The target is a YciI family protein from Amycolatopsis, or possibly one domain of it. Its binding site is a largely helical surface that mixes hydrophobic and polar side chains, and the binder is a 125-residue nanobody.

Target sequence: MWYLTIQRWTGDRQKALSELVEDHLAWMAEQLRAGNVLLAGPSADMELGIVVFRAENQAEADELCRADPFVAAGYREFDLIAWDVHQLFGVNASRLPPRTGNSTGPGS

Starting nanobody: QVQLVESGGGSVQAGGSLRLSCAASGQTLSRLNLGWFRQAPGKEREGVAALLPSFGYTYYADSVKGRFTVSLDNAKNTVYLQMNSLKPEDTALYYCAAAGALSFPKLDPSKYNYWGQGTQVTVSA

Co-folded model of the target and the binder:
Amino acid sequence: MWYLTIQRWTGDRQKALSELVEDHLAWMAEQLRAGNVLLAGPSADMELGIVVFRAENQAEADELCRADPFVAAGYREFDLIAWDVHQLFGVNASRLPPRTGNSTGPGS
Amino acid sequence: QVQLVESGGGSVQAGGSLRLSCAASGQTLSRLNLGWFRQAPGKEREGVAALLPSFGYTYYADSVKGRFTVSLDNAKNTVYLQMNSLKPEDTALYYCAAAGALSFPKLDPSKYNYWGQGTQVTVSA
């Protein structure tokens, strides 16, 4: 199942970046390596983080979102939408790396 | 894989303004971390401003805060440095630079992978 998450800053962005950015970058790198993420990036105004990813169910998807160090520390909040993707133009999802379930952790 | 070309440099009297442009080809700048750097004769290259689109955040050197503004025009794939209230101390060769999105380079020139050739800014008293 595909999921869409929309993330927003609710805490002090400068403090979050100064304290947690390396942990966040490591978490993102692991999600990309694990093949969970299809699309990721900020909104054009840079105020939102938007990620399209795959998970087995909503509980797994929620757990993945909560594992982001910015979310876990309370600097960001997220909305989570289970997305039944009917049309996929110009991208073949079957060519994504094999999933390894949830995150496999740093440095696999 | 990204080429950066600065423009907009020139001579101006103290108190004046200039707008530097950095046009890019090869990659979309909003997917990169972007920086402006400068080097005066006999000095080391120093960070001036950085724009980190993935984090929605900007950094400025203390010496330019409140006077300089970095911005990005996605449609033109161009990053700008608006320089107001210019001082003779701002005289330098100004460089545009870029780094990969999975990085946090701030104003550290050693963290940037792509560099323009520079544009000269001269501020006379």

At the outset, the binder's CDR2 loop sets Phe55 against target Leu17, Val21, His24 and Phe70, Tyr57 against target Arg13, Gln14 and Leu17, and Leu51 and Pro53 against target Met46. In CDR3, Leu102 meets target Leu32, and Phe104 meets target Leu17 and Val21.

All structures here are computed, and every outcome is estimated from the modelled interface rather than measured. Each round mutates the parent, the best design so far. Numbering is sequential along each chain, and residues belong to the binder unless marked as the target's.

## Round 1

The mutant with methionine in place of Leu51, valine in place of Phe55 and threonine in place of Tyr57 is predicted to be affinity-reducing. It cannot be placed on the target with confidence. Losing both aromatic rings around target Leu17 is a plausible cause, although the three mutations are not separated.

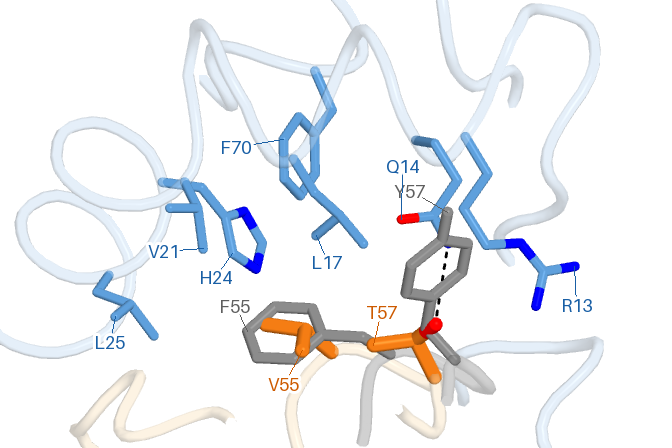
Valine in place of Phe55 and threonine in place of Tyr57 (old side chains gray, new orange), near target Leu17, Val21 and Phe70 (blue). Here and below, any dashes link polar atoms that lie close in one sampled model; the text counts only contacts that most of the models share.

## Round 2

The variant with tyrosine in place of both Leu51 and Ser54 is predicted to bind about as tightly as the parent. Tyr51 still rests on target Met46, and Tyr54 hydrogen-bonds to target His24, where serine only grazed target Pro42. Phe55 gains target Leu25, but Pro53 loses target Met46. The added hydrogen bond comes with no net benefit, and the parent stays.

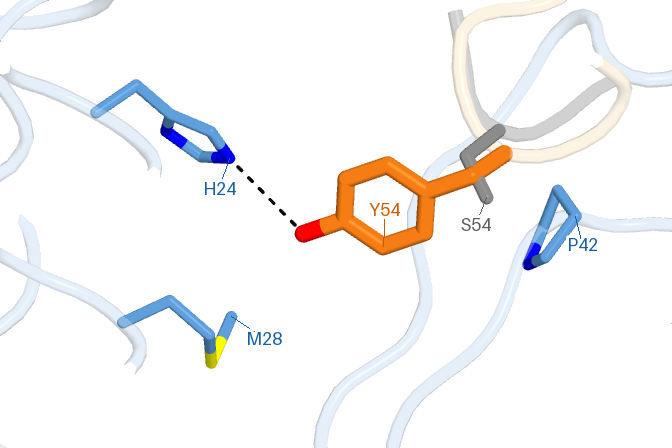
Tyrosine in place of Ser54, with target His24, Met28 and Pro42.

## Round 3

With leucine in place of Phe104, the modelled grip is no tighter or looser than before. The side chain trades target Leu17 and Val21 for target Glu22 and Leu25, while CDR2 loses hydrogen bonds to target Arg13 and Gln14. The new packing may offset these losses. The mutation is not kept.

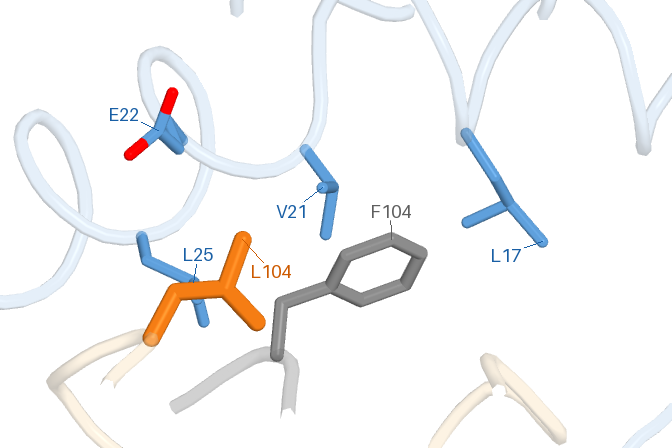
Leucine in place of Phe104, with target Leu17, Val21, Glu22 and Leu25.

## Round 4

Phenylalanine in place of Ser54, together with methionine in place of Phe104, is expected to weaken binding. No reliable pose emerges to explain why. Position 54 has already tolerated a ring and position 104 the loss of one, so neither change in shape is an obvious cause.

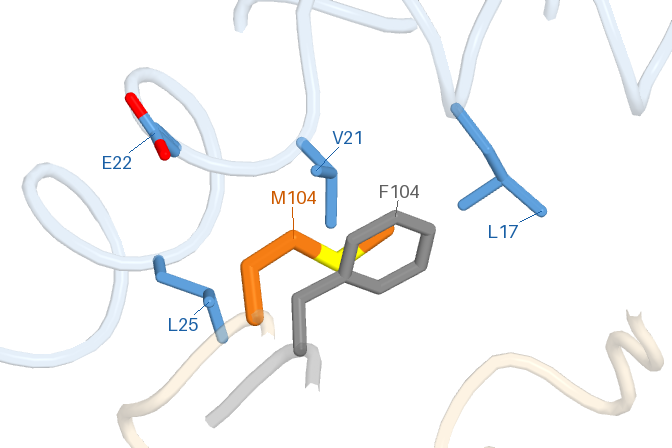
Methionine in place of Phe104, with target Leu17, Val21, Glu22 and Leu25.

## Round 5

In terms of predicted binding, glutamine in place of Pro53 is neither a gain nor a loss. Glutamine only brushes target Met46, and the hydrogen bonds to target Arg13 and Gln14 disappear. Perhaps in compensation, Leu52 reaches target Val21 and Phe55 reaches target Trp9. The parent is unchanged.

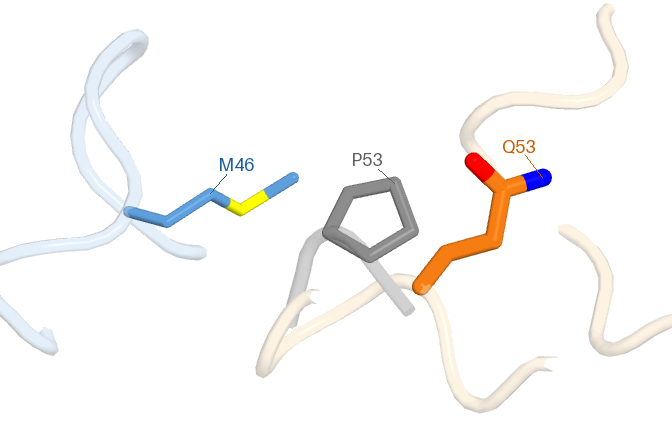
Glutamine in place of Pro53, beside target Met46.

## Round 6

The mutant with isoleucine in place of Phe55, serine in place of Tyr57 and glutamate in place of Ser103 is computed to be affinity-reducing. Its position on the target is uncertain. Ser103 only skimmed target Leu25, so removal of the two well-packed rings seems the likelier cause, though the added charge could contribute.

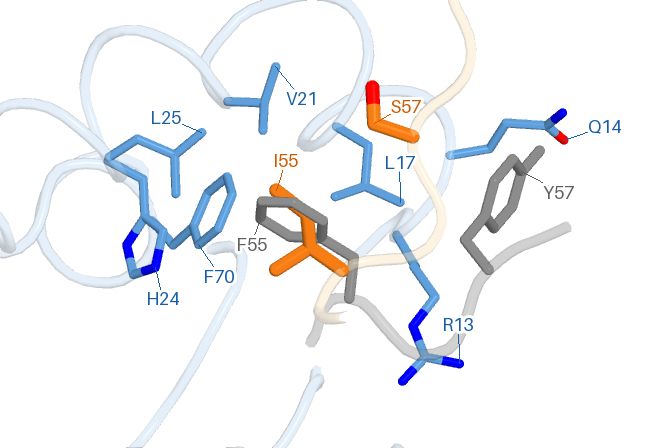
Isoleucine in place of Phe55 and serine in place of Tyr57, with target Gln14, Leu17, His24 and Phe70.

## Round 7

The variant with leucine in place of Tyr57 is predicted to bind less tightly than the parent. Tyrosine lay across target Arg13, Gln14 and Leu17 and hydrogen-bonded to that glutamine, whereas leucine yields no dependable pose. Hydrophobicity alone appears insufficient here, and the ring, its hydroxyl or both may matter.

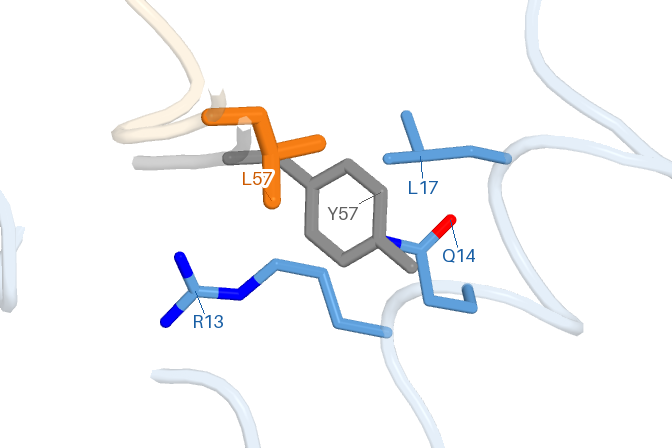
Leucine in place of Tyr57, with target Arg13, Gln14 and Leu17.

## Round 8

With threonine in place of Pro53 and isoleucine in place of Ser54, the modelled grip is tighter than before. Neither new side chain makes much contact, but the pose shifts. Phe55 gains target Trp9 and Leu102 gains target Ala29, while the hydrogen bonds to target Arg13 and Gln14 are lost. The benefit therefore seems indirect, arising from how the loops sit. This variant replaces the starting design as the parent.

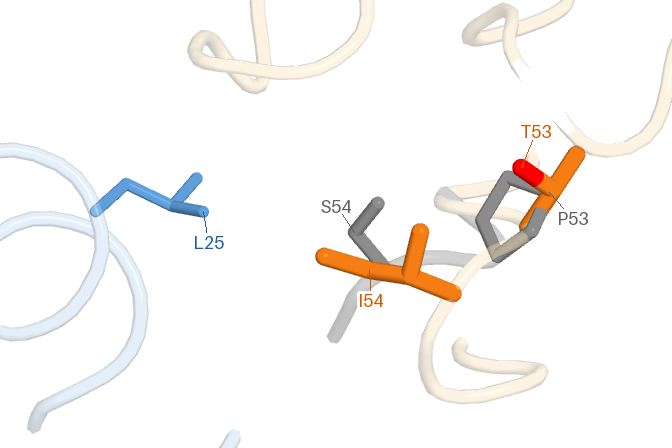
Isoleucine in place of Ser54 and threonine in place of Pro53, near target Leu25, with the old binder laid onto the new pose.

## Round 9

The predicted effect of tyrosine in place of both Phe55 and Gly56, with lysine in place of Leu102, is to weaken binding. Tyr55 hydrogen-bonds to target His24 but loses target Val21, and Tyr56, like glycine, hardly reaches target Met46. Lys102 gives up leucine's packing against target Ala29 and Leu32. The lost hydrophobic contact may outweigh the new bond.

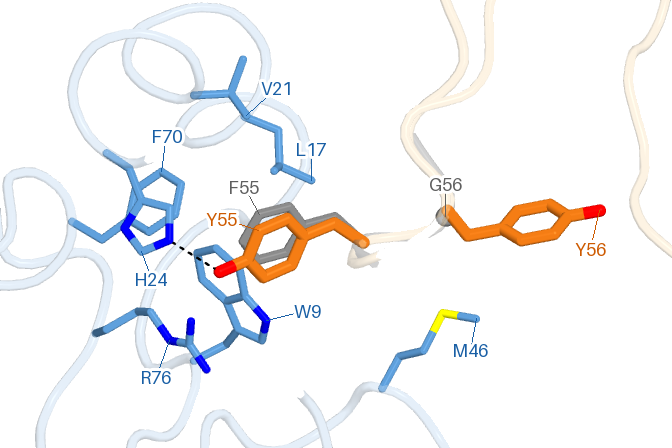
Tyrosine in place of Phe55 and Gly56, with target Trp9, Val21, His24 and Met46.

## Round 10

For predicted binding, leucine in place of Gly56, arginine in place of Tyr57 and isoleucine in place of Leu102 are together a large step backward. In the parent, Tyr57 covers target Gln14 and Leu17, and Leu102 covers target Ala29 and Leu32. Either patch could be disrupted, but the variant's pose is too uncertain to tell.

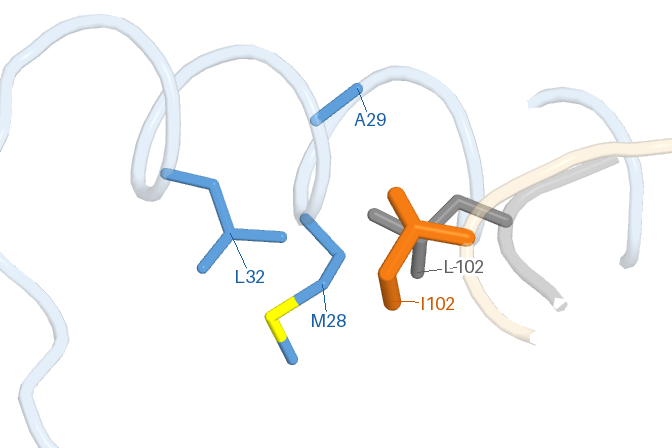
Isoleucine in place of Leu102, with target Met28, Ala29 and Leu32.

## Round 11

The mutant with glycine in place of Ile54, proline in place of Tyr57 and arginine in place of Ser103 is predicted to be strongly affinity-reducing. No trustworthy pose is found. Of the replaced residues, only Tyr57 packed firmly against the target. Besides the loss of that ring, flexible glycine and rigid proline may distort CDR2.

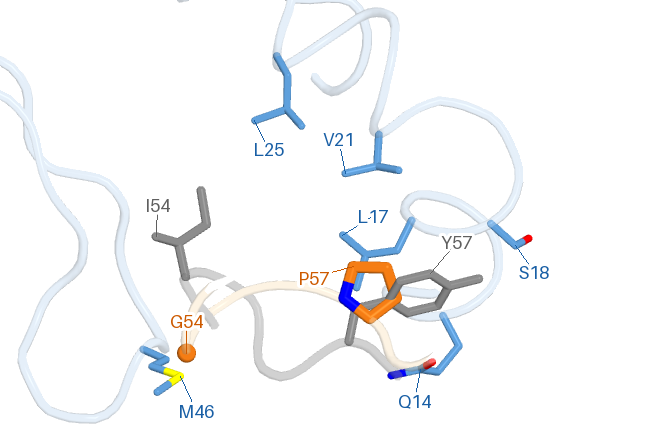
Proline in place of Tyr57 and glycine in place of Ile54, laid onto the parent's pose, with target Gln14, Leu17 and Met46.

## Round 12

The variant with proline in place of Thr53, aspartate in place of Gly56 and arginine in place of Pro105 is predicted to bind more tightly than the parent. Asp56 settles against target Met46, which position 53 still only grazes. Arg105 lies against target Glu22, a complementary charge, where proline had no steady contact. Leu102 also gains target Met28, and Phe104 gains target Val21 and Leu25. No single mutation can be credited, and all three are carried forward.

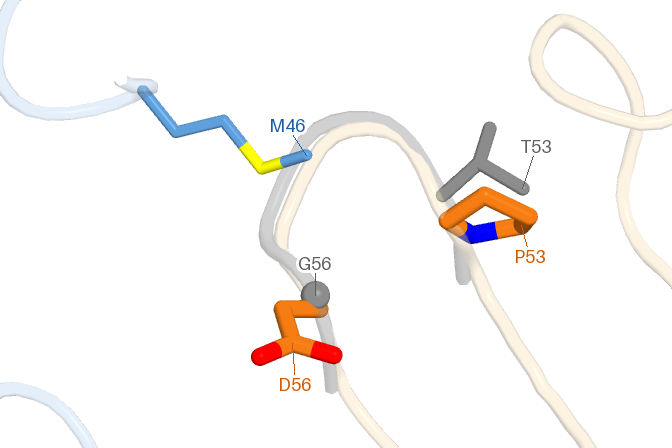
Aspartate in place of Gly56 and proline in place of Thr53, beside target Met46.

## Round 13

With leucine in place of Arg105, the modelled grip is looser than before. Leucine still touches target Glu22, but neighboring Lys106 loses its backbone hydrogen bond to that residue. A long, positive side chain probably suits this acidic spot better and may help position the adjacent backbone.

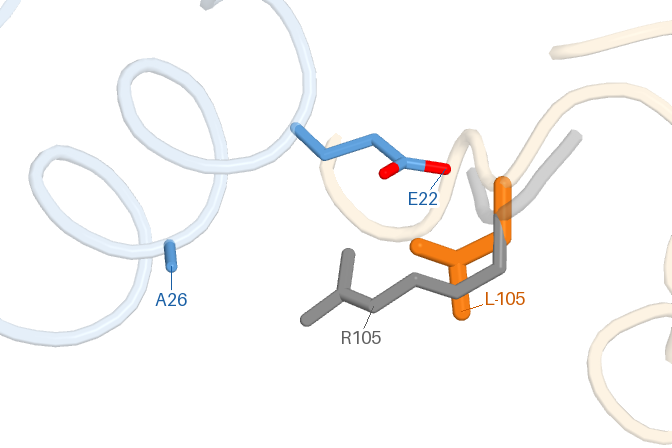
Leucine in place of Arg105, with target Glu22 and Ala26.

## Round 14

Glycine in place of Asn33, in CDR1, is expected to strengthen binding. Neither residue has steady contact with the target, so direct interactions do not explain the result. Elsewhere, Leu52 gains target Leu25, Tyr57 exchanges target Ser18 for target Val21, and Phe104 loses that valine. Removing the side chain may let nearby loops resettle. This variant becomes the parent.

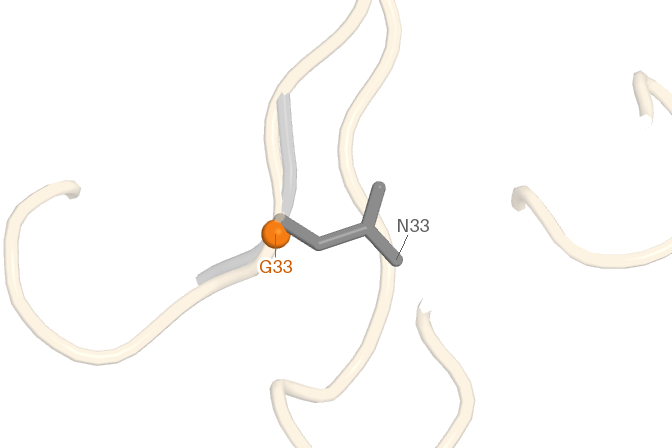
Glycine in place of Asn33, with no target residue close enough to be drawn.

## Round 15

In terms of computed binding, leucine in place of Phe55 is a step backward. Leucine keeps target Leu17 and Phe70 but loses target Trp9, Val21 and His24. The broad phenyl ring apparently spans this partly aromatic patch in a way that a smaller aliphatic group cannot.

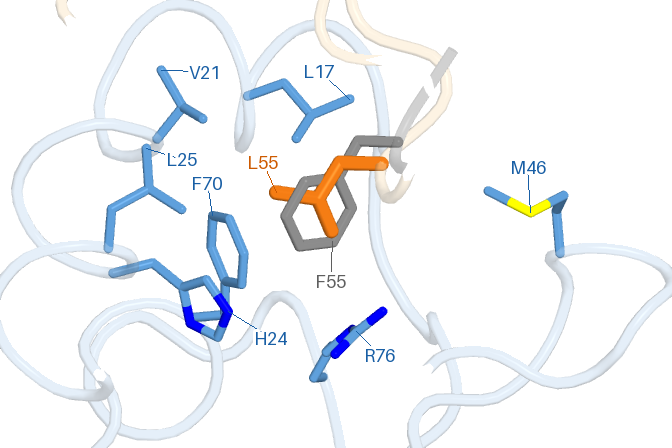
Leucine in place of Phe55, with target Leu17, Val21, His24 and Phe70.

## Round 16

The mutant with arginine in place of Phe55, glutamate in place of Asp56 and threonine in place of Arg105 is predicted to be strongly affinity-reducing. It has no well-defined pose. Asp56 is only lightly touching target Met46 in this parent, so the likelier causes are a charge on the hydrophobic patch around Phe55 and the loss of arginine beside target Glu22.

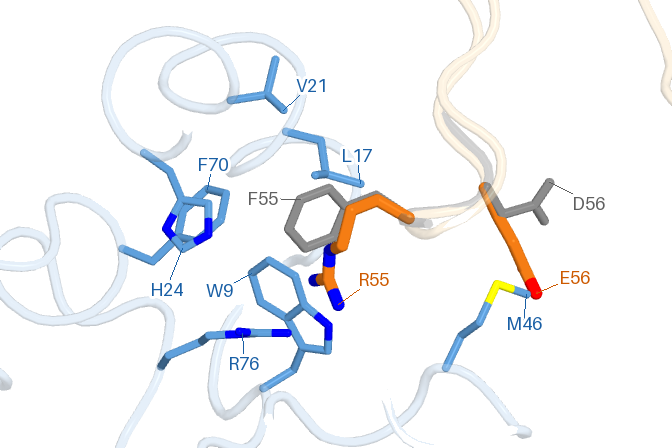
Arginine in place of Phe55 and glutamate in place of Asp56, laid onto the parent's pose, with target Trp9, Leu17, Met46 and Phe70.

## Round 17

The variant with serine in place of Ile54, phenylalanine in place of Tyr57 and arginine in place of Lys106 is predicted to bind more tightly than the parent. Position 54 remains peripheral, and Phe57 retains target Leu17 and Val21 without the hydroxyl. Arg106 preserves lysine's hydrogen bonds to target Ser18 and Glu22 and adds a salt bridge to that glutamate. The bridge is a plausible source of the gain, though it is not tested alone. All three mutations are kept.

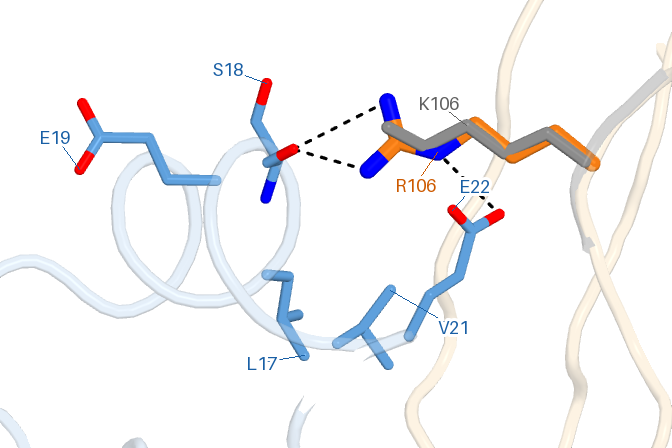
Arginine in place of Lys106, with target Ser18, Glu19 and Glu22.

## Round 18

With isoleucine in place of Phe57, the modelled grip is far looser than before. Isoleucine holds target Leu17 but no longer reaches target Val21. Leu52 also loses target Leu25, and Arg106 loses its backbone hydrogen bond to target Glu22, suggesting that the ring helps seat both loops.

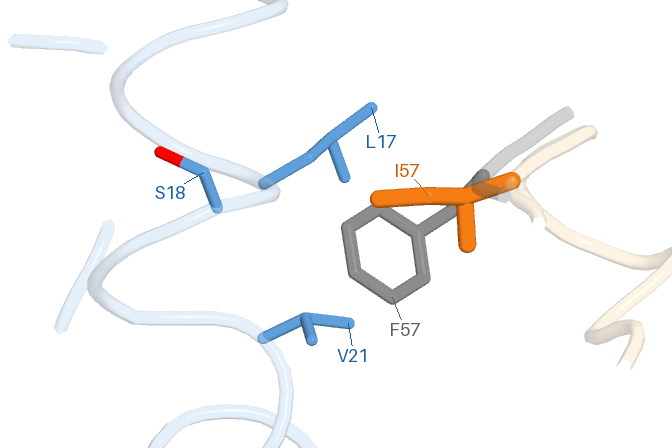
Isoleucine in place of Phe57, with target Leu17, Ser18 and Val21.

## The resulting design

The best design comes from round 17 and is predicted to bind far better than the start, with a confidently modelled interface. It carries Gly33, Asp56, Phe57, Arg105 and Arg106, while positions 53 and 54 have returned to proline and serine.

Final nanobody: QVQLVESGGGSVQAGGSLRLSCAASGQTLSRLGLGWFRQAPGKEREGVAALLPSFDFTYYADSVKGRFTVSLDNAKNTVYLQMNSLKPEDTALYYCAAAGALSFRRLDPSKYNYWGQGTQVTVSA

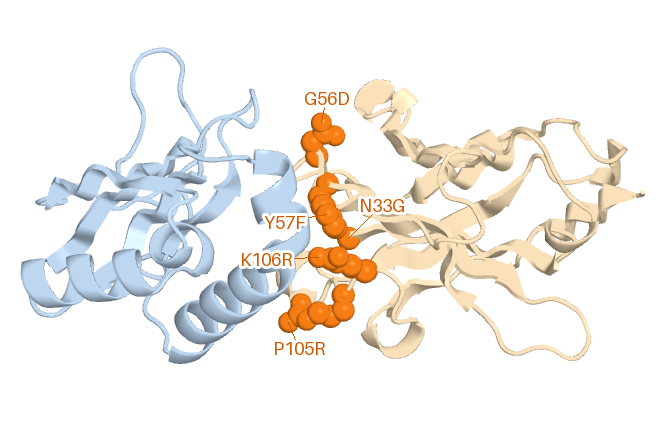
The whole final complex, with the target pale blue, the binder pale orange and side chains that differ from the start as orange spheres.

The predictions favor aromatic packing from CDR2 combined with positive charge from CDR3. Position 55 does best as phenylalanine, spanning target Trp9, Leu17, Val21, His24 and Phe70. Position 57 calls for an aromatic ring over target Leu17 and Val21, with the hydroxyl apparently dispensable. Arginines at 105 and 106 suit target Glu22, and Arg106 also hydrogen-bonds to the backbone of target Ser18. Hydrophobic side chains complete the interface, with Leu52 and Phe104 on target Leu25 and Leu102 on target Met28 and Ala29. Glycine is favored over asparagine at 33, probably indirectly, and positions 53 and 54 accept several residues.

The changes to avoid, on these predictions, are aliphatic replacements for either CDR2 ring and leucine in place of Arg105. Charged residues at 55, 57 or 102, and small polar residues or proline at 57, also appear unfavorable, although they occur only alongside other mutations.